Biochemist: The target is Late control protein D from Clostridium, possibly just one domain of it: MGEIHALRVKSPYKLMRIVDIKIENKPNEHGYLYLKCLIDDSINFKSTINASTDDKICVYEELDDEGSININKVNERNSKILFNGIVQNVRTTNVNEIYYLEIQALTSSFELDIKEKSRSFQNVNMIYDELIAQILKDYPDFTFTQSVGKGQKINKPLFQYKETDWNFIKRAVSELKAELYCDIINLNNMFYFGIPQEHNYTL

The starting nanobody, numbered sequentially along its chain, is: QVQLQESGGGLVQPGGSLRLSCAASGSISRDYSMGWYRQAPGKQREPVAISRDSGDTQYAEPVKGRFTISRDNAQNKVYLQMNSLKPEDTAVYYCWLLDIEEEKASWGQGTQVTVSS

In silico complex, binder last:
Amino acid sequence: MGEIHALRVKSPYKLMRIVDIKIENKPNEHGYLYLKCLIDDSINFKSTINASTDDKICVYEELDDEGSININKVNERNSKILFNGIVQNVRTTNVNEIYYLEIQALTSSFELDIKEKSRSFQNVNMIYDELIAQILKDYPDFTFTQSVGKGQKINKPLFQYKETDWNFIKRAVSELKAELYCDIINLNNMFYFGIPQEHNYTL
Amino acid sequence: QVQLQESGGGLVQPGGSLRLSCAASGSISRDYSMGWYRQAPGKQREPVAISRDSGDTQYAEPVKGRFTISRDNAQNKVYLQMNSLKPEDTAVYYCWLLDIEEEKASWGQGTQVTVSS
């Protein structure tokens, strides 16, 4: 199985070999990456490898065909993205003079899950489309797509009390017996309200 | 196992030059980094120069511009050309190899470099 050695990482860090990887993409949760890589930058080990705000990370699989060997453009076009997101934490470790970097990353949806707010939405004639758009006014680069509740009225007051916008939107979509979904492939500021619909399937 | 053999150390006057070499033998994966550390008396071992499997090199600040690392991949050897030597370069110099596939570091026994008038 050449699974792990076929994987590549695009990041601001100098990484040698992927030692361990875990990608999770569960309903109602942000997409999650754990990555452990070998590093050999012992000269700068103590000086710092720190996550900075908005460090991006992309894990992809090179799709090799018929002996295309040296062309970077060809390699990039022949790749399958497995995860694209924002670094949340990096940790360096040293085991018997072997240096590793452990990285945790989330999809950009996590921006909605940072600040707790309290507010109410008392217009029962508001539709879910408008509710989500109102919430996203605080996130001007964010959008959403909707597969449930299109044009449907909330039909009752909704209260956000000491909870994040992400958690509040999760409660709203649960009223429609559905979940939120994240895009782990494209580094887009978006989420899905209900299961994504690609070929008019209900899965 | 990987075995590392250093050579080229010795006594030299300030401003002089030395060239260290290190030969790696044994079971070595295709992808590996090699380099040099040094340890002065009473001090911690510190990295000096690294030659990565990619061809990239990196130097500790005190030796930049004076030391040059080079590598012979066909013979699994690494060299350290040390110019403009200073008394503070006096140390035991250790060859180091990181086998990337096996995630294993190996060390040589060290070679003494003494810079004294």

Structural biologist: Every structure and binding outcome here comes from computation rather than measurement.

Biochemist: What happens with R52Y in the nanobody's CDR2 and E103K in CDR3?

Structural biologist: Predicted binding is reduced. In the starting design, R52 forms salt bridges with target D40 and D41, and E103 hydrogen-bonds to target Y100. Tyrosine removes one charge and lysine reverses the other, but the candidate has no reliable pose to show which matters.

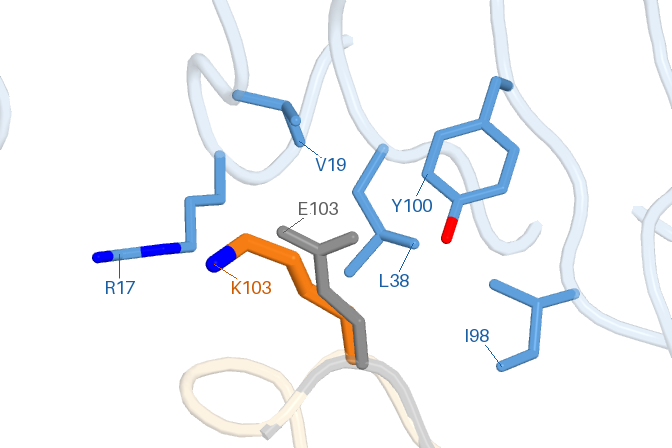
Binder E103K overlaid on the baseline pose near target R17 and Y100, with the old side chain gray, the new one orange and target residues blue. Here and below, any dashes link polar atoms that lie close in one sampled model; the text counts only contacts that most of the models share.

Biochemist: And S54D with Q58E, both in CDR2?

Structural biologist: Predicted binding is essentially unchanged, so the starting design remains the baseline. Neither residue at 54 makes a lasting contact, and E58 gives up glutamine's hydrogen bond to target D41 and packing against target I43. A new hydrogen bond from binder W107 to target E97 may partly compensate.

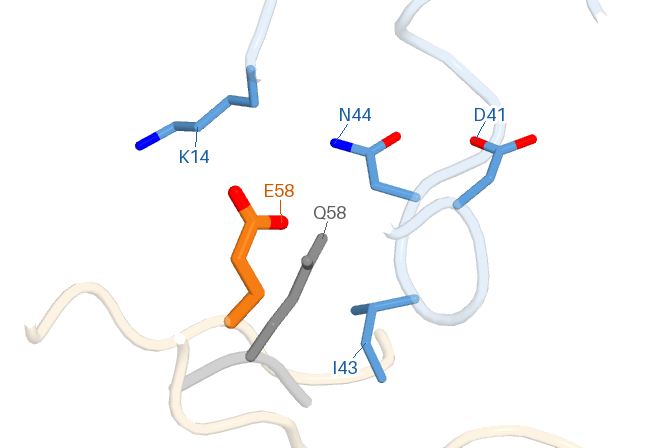
Binder Q58E near target D41 and I43.

Biochemist: What about R52K and D56E in CDR2, plus L98I in CDR3?

Structural biologist: These are expected to hurt. Binder R52 and L98 both rest against target D40, while D56 only grazes target K14. The swaps keep each charge but alter reach or branching, so shape may matter here, though the new pose is too uncertain to tell.

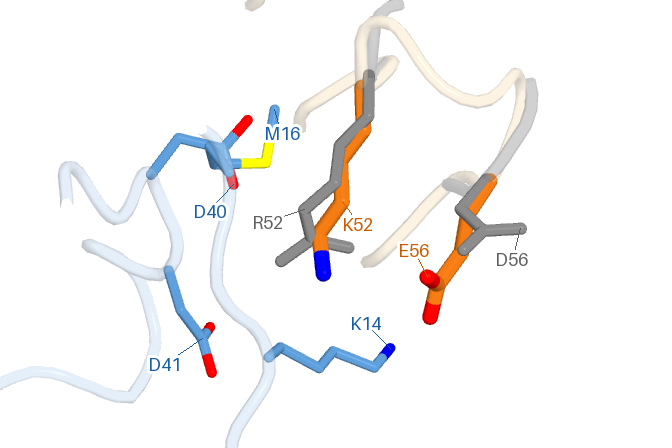
Binder R52K and D56E overlaid on the baseline pose near target K14, D40 and D41.

Biochemist: Next is D31R in CDR1 with A105R in CDR3.

Structural biologist: Predicted binding is greatly improved, and this becomes the baseline. Binder D31 and A105 offer little contact, whereas R31 hydrogen-bonds to the backbone of target M16, and R105 to that of target E97. Arginine's long reach and hydrogen-bond donors suit exposed carbonyls, and positive charge plausibly suits this acidic neighbourhood. Either swap could account for the gain.

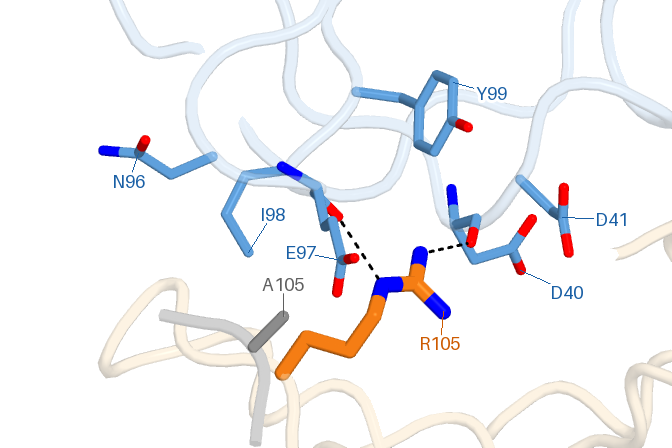
Binder A105R near target D40, E97 and I98.

Biochemist: With both arginines in place, what do R52Y and S54D do?

Structural biologist: They leave predicted binding about the same and are not kept. Y52 loses the salt bridge to target D40 but adds packing against target M16. D54 gains a salt bridge to target K14 and a hydrogen bond to target N70, so losses and gains may cancel.

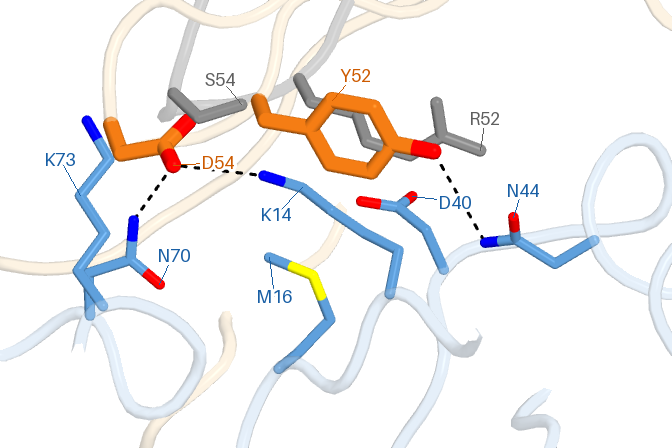
Binder R52Y and S54D near target K14, M16, D40 and N70.

Biochemist: How about Q58E with R105A?

Structural biologist: The pair is predicted to destabilize the complex strongly. Alanine cannot make R105's hydrogen bond to the backbone of target E97. Binder Q58 has no stable contact in this baseline; E58 hydrogen-bonds to target S42 but brings negative charge close to target D40. Both swaps could contribute.

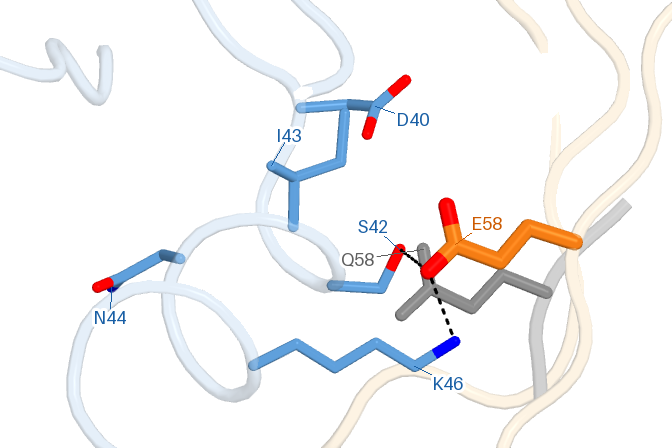
Binder Q58E near target D40 and S42.

Biochemist: Suppose we combine R52Y and Q58N with E101D in CDR3?

Structural biologist: Predicted binding is reduced. N58 picks up packing against target I43, but Y52 loses arginine's salt bridge to target D40 and its contact with target K14, which may outweigh that. Either acid at 101 only brushes target R17.

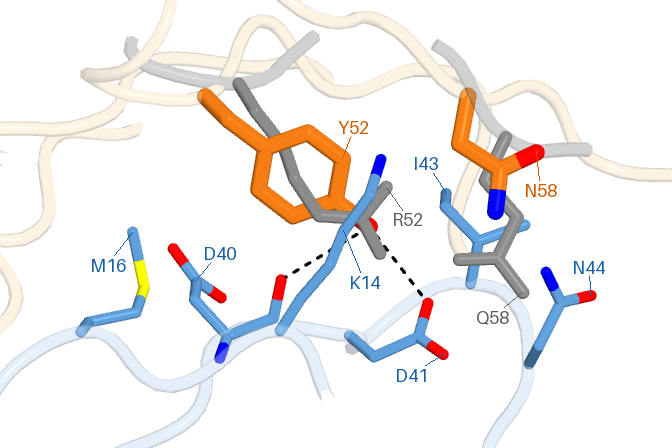
Binder R52Y and Q58N near target K14, D40 and I43.

Biochemist: What comes of L98F, I100V and E101K, all in CDR3?

Structural biologist: They are expected to hurt badly. In the baseline, binder L98 lies against target L38 and D40, and binder I100 against target M16, R17 and L38. Phenylalanine might crowd this patch, valine might underfill it, and K101 might repel target R17. With no dependable pose, these remain guesses.

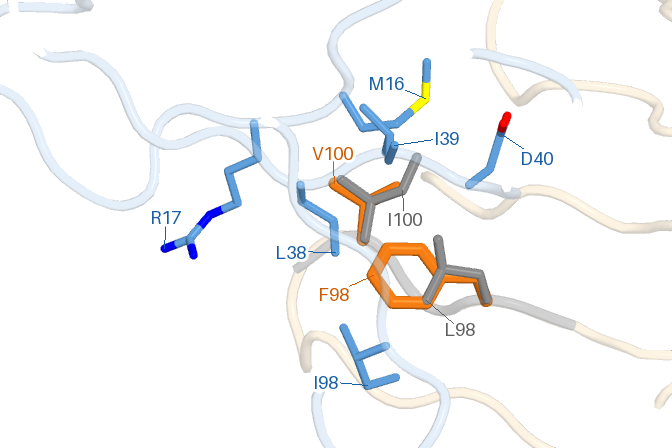
Binder L98F and I100V overlaid on the baseline pose near target M16, R17 and L38.

Biochemist: And R30K in CDR1 with E101D?

Structural biologist: Predicted binding is about unchanged, and the baseline stays. Both swaps preserve charge at the margins: position 30 makes no lasting contact, and 101 still only skims target R17.

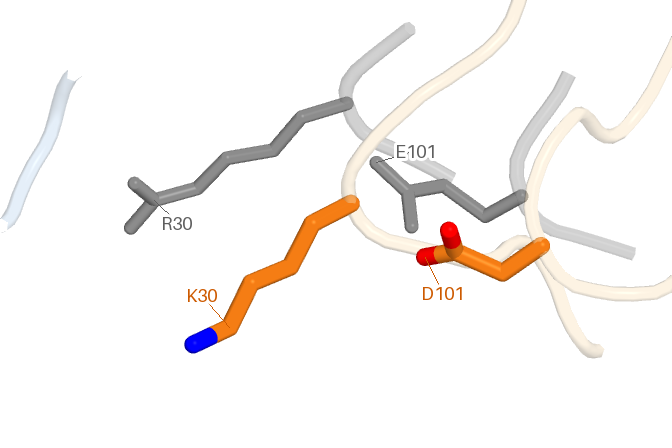
Binder E101D and R30K, with no target residue close enough to draw.

Biochemist: What if E101D is paired with R52Y?

Structural biologist: That is predicted to destabilize the complex. Y52 rests against target K14, M16 and D40, without the salt bridge. Since D101 contacts little and seems tolerated alongside K30, losing R52's charge pairing is the likelier cause.

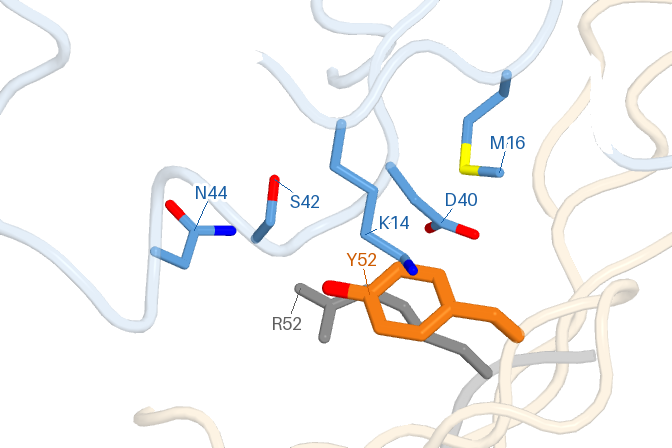
Binder R52Y near target K14, M16 and D40.

Biochemist: How do R31Y, I50P in CDR2 and K104R in CDR3 fare?

Structural biologist: Predicted binding is sharply reduced, and no trustworthy pose emerges. The swaps replace R31, which bonds to the backbone of target M16, and I50, which sits against target D40 and D41. Proline could also distort the binder's strand. K104 hardly contacts the target, making it a weaker suspect.

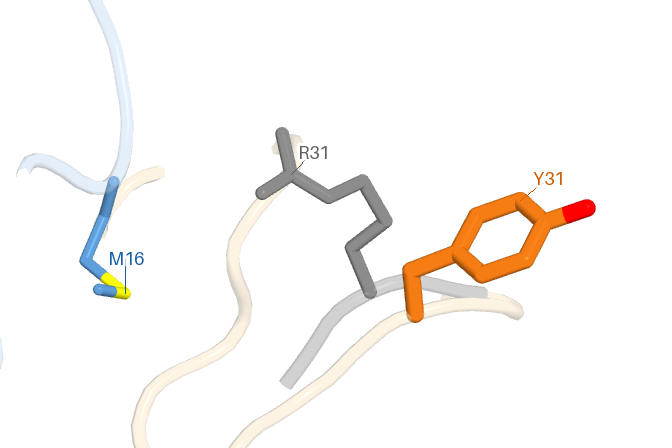
Binder R31Y overlaid on the baseline pose near target M16.

Biochemist: Then I50K with Y59H, both in CDR2?

Structural biologist: These are expected to hurt considerably. K50 gains a salt bridge to target D40 but loses isoleucine's packing against target D41, and neither residue at 59 holds a contact. Partly burying lysine may be costly, but the contacts don't explain so large a drop.

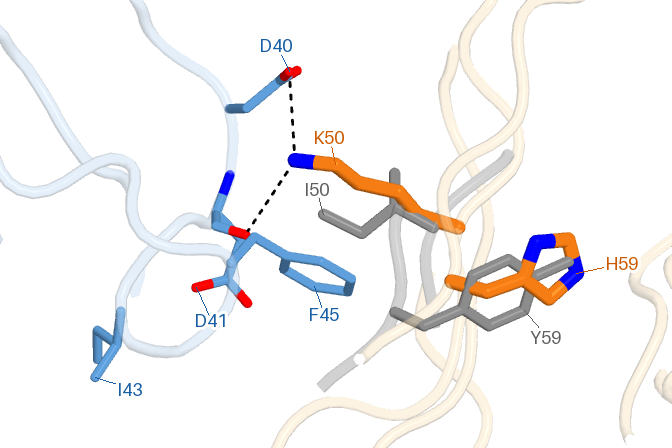
Binder I50K and Y59H near target D40, D41 and I43.

Biochemist: What about R31K, L98Q and R105L?

Structural biologist: Predicted binding is greatly reduced. Both arginines that bond to the target backbone are replaced, and a polar amide takes leucine's place beside target L38. The pose is unreliable, so the causes can't be separated.

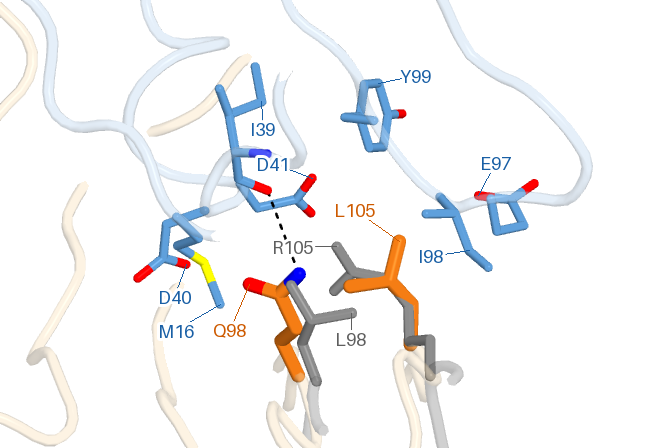
Binder R105L and L98Q near target D40, E97 and I98.

Biochemist: And R52Y with R105I?

Structural biologist: Together they are predicted to destabilize the complex severely, leaving no convincing pose. Tyrosine cannot form R52's salt bridge to target D40, and isoleucine's side chain cannot hydrogen-bond to the backbone of target E97. Other Y52 candidates that keep R105 fare better, which suggests that this arginine matters.

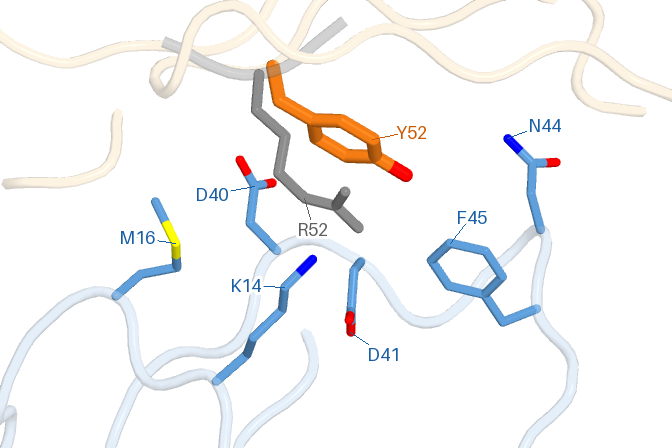
Binder R52Y near target K14, M16 and D40.

Biochemist: What does S33N in CDR1 do together with R52Y and Q58N?

Structural biologist: The combination is expected to help, and it becomes the baseline. Binder S33 only grazes target D40, but N33 hydrogen-bonds to it, and R105 now forms a salt bridge with it. Y52 lies against target K14 and M16, and N58 against target I43 and F45. Giving that aspartate new partners may make R52 dispensable, though no candidate tests S33N alone.

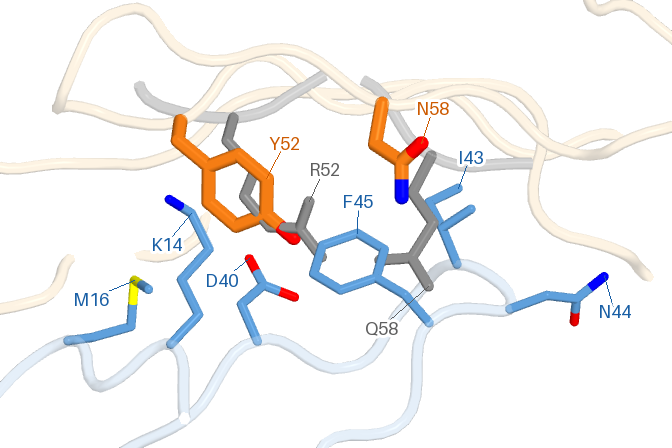
Binder R52Y and Q58N near target K14, M16, I43 and F45.

Biochemist: Which design is best overall?

Structural biologist: That last one, carrying D31R, S33N, R52Y, Q58N and A105R. Its predicted binding is greatly improved over the start, with moderate confidence in the interface. Its sequence is: QVQLQESGGGLVQPGGSLRLSCAASGSISRRYNMGWYRQAPGKQREPVAISYDSGDTNYAEPVKGRFTISRDNAQNKVYLQMNSLKPEDTAVYYCWLLDIEEEKRSWGQGTQVTVSS

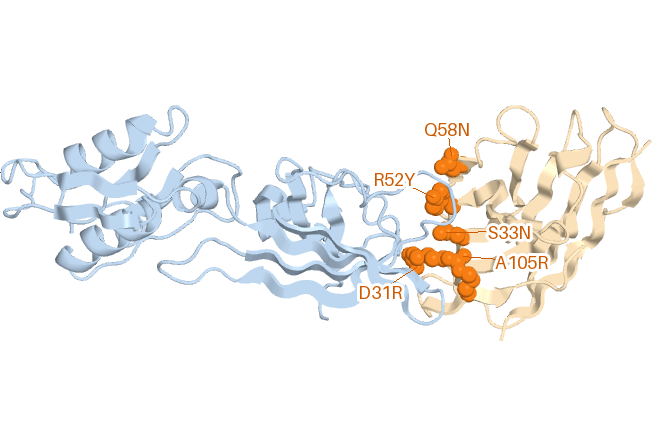
The final complex, with the target pale blue, the binder pale orange and side chains that differ from the start as orange spheres.

Biochemist: So what does this target want from a binder?

Structural biologist: The predictions favor hydrogen-bond donors and positive charge around target D40, supplied by binder N33 and R105. They favor keeping aliphatic I50, L98 and I100 against the surface spanning target I43, D40, L38 and M16. Binder R31 ends up against target I69, with Y52 covering target K14 and M16, and N58 covering target I43 and F45. Around the edge, charges are complementary: binder D56 meets target K14, binder E101 and E103 meet target R17, and binder R45 meets target E97.

The predictions argue against replacing R105 with a nonpolar residue, putting proline or lysine at binder 50, disturbing binder 98 and 100, or removing R52 without compensating contacts. Because every candidate combines swaps, each of these preferences is an inference.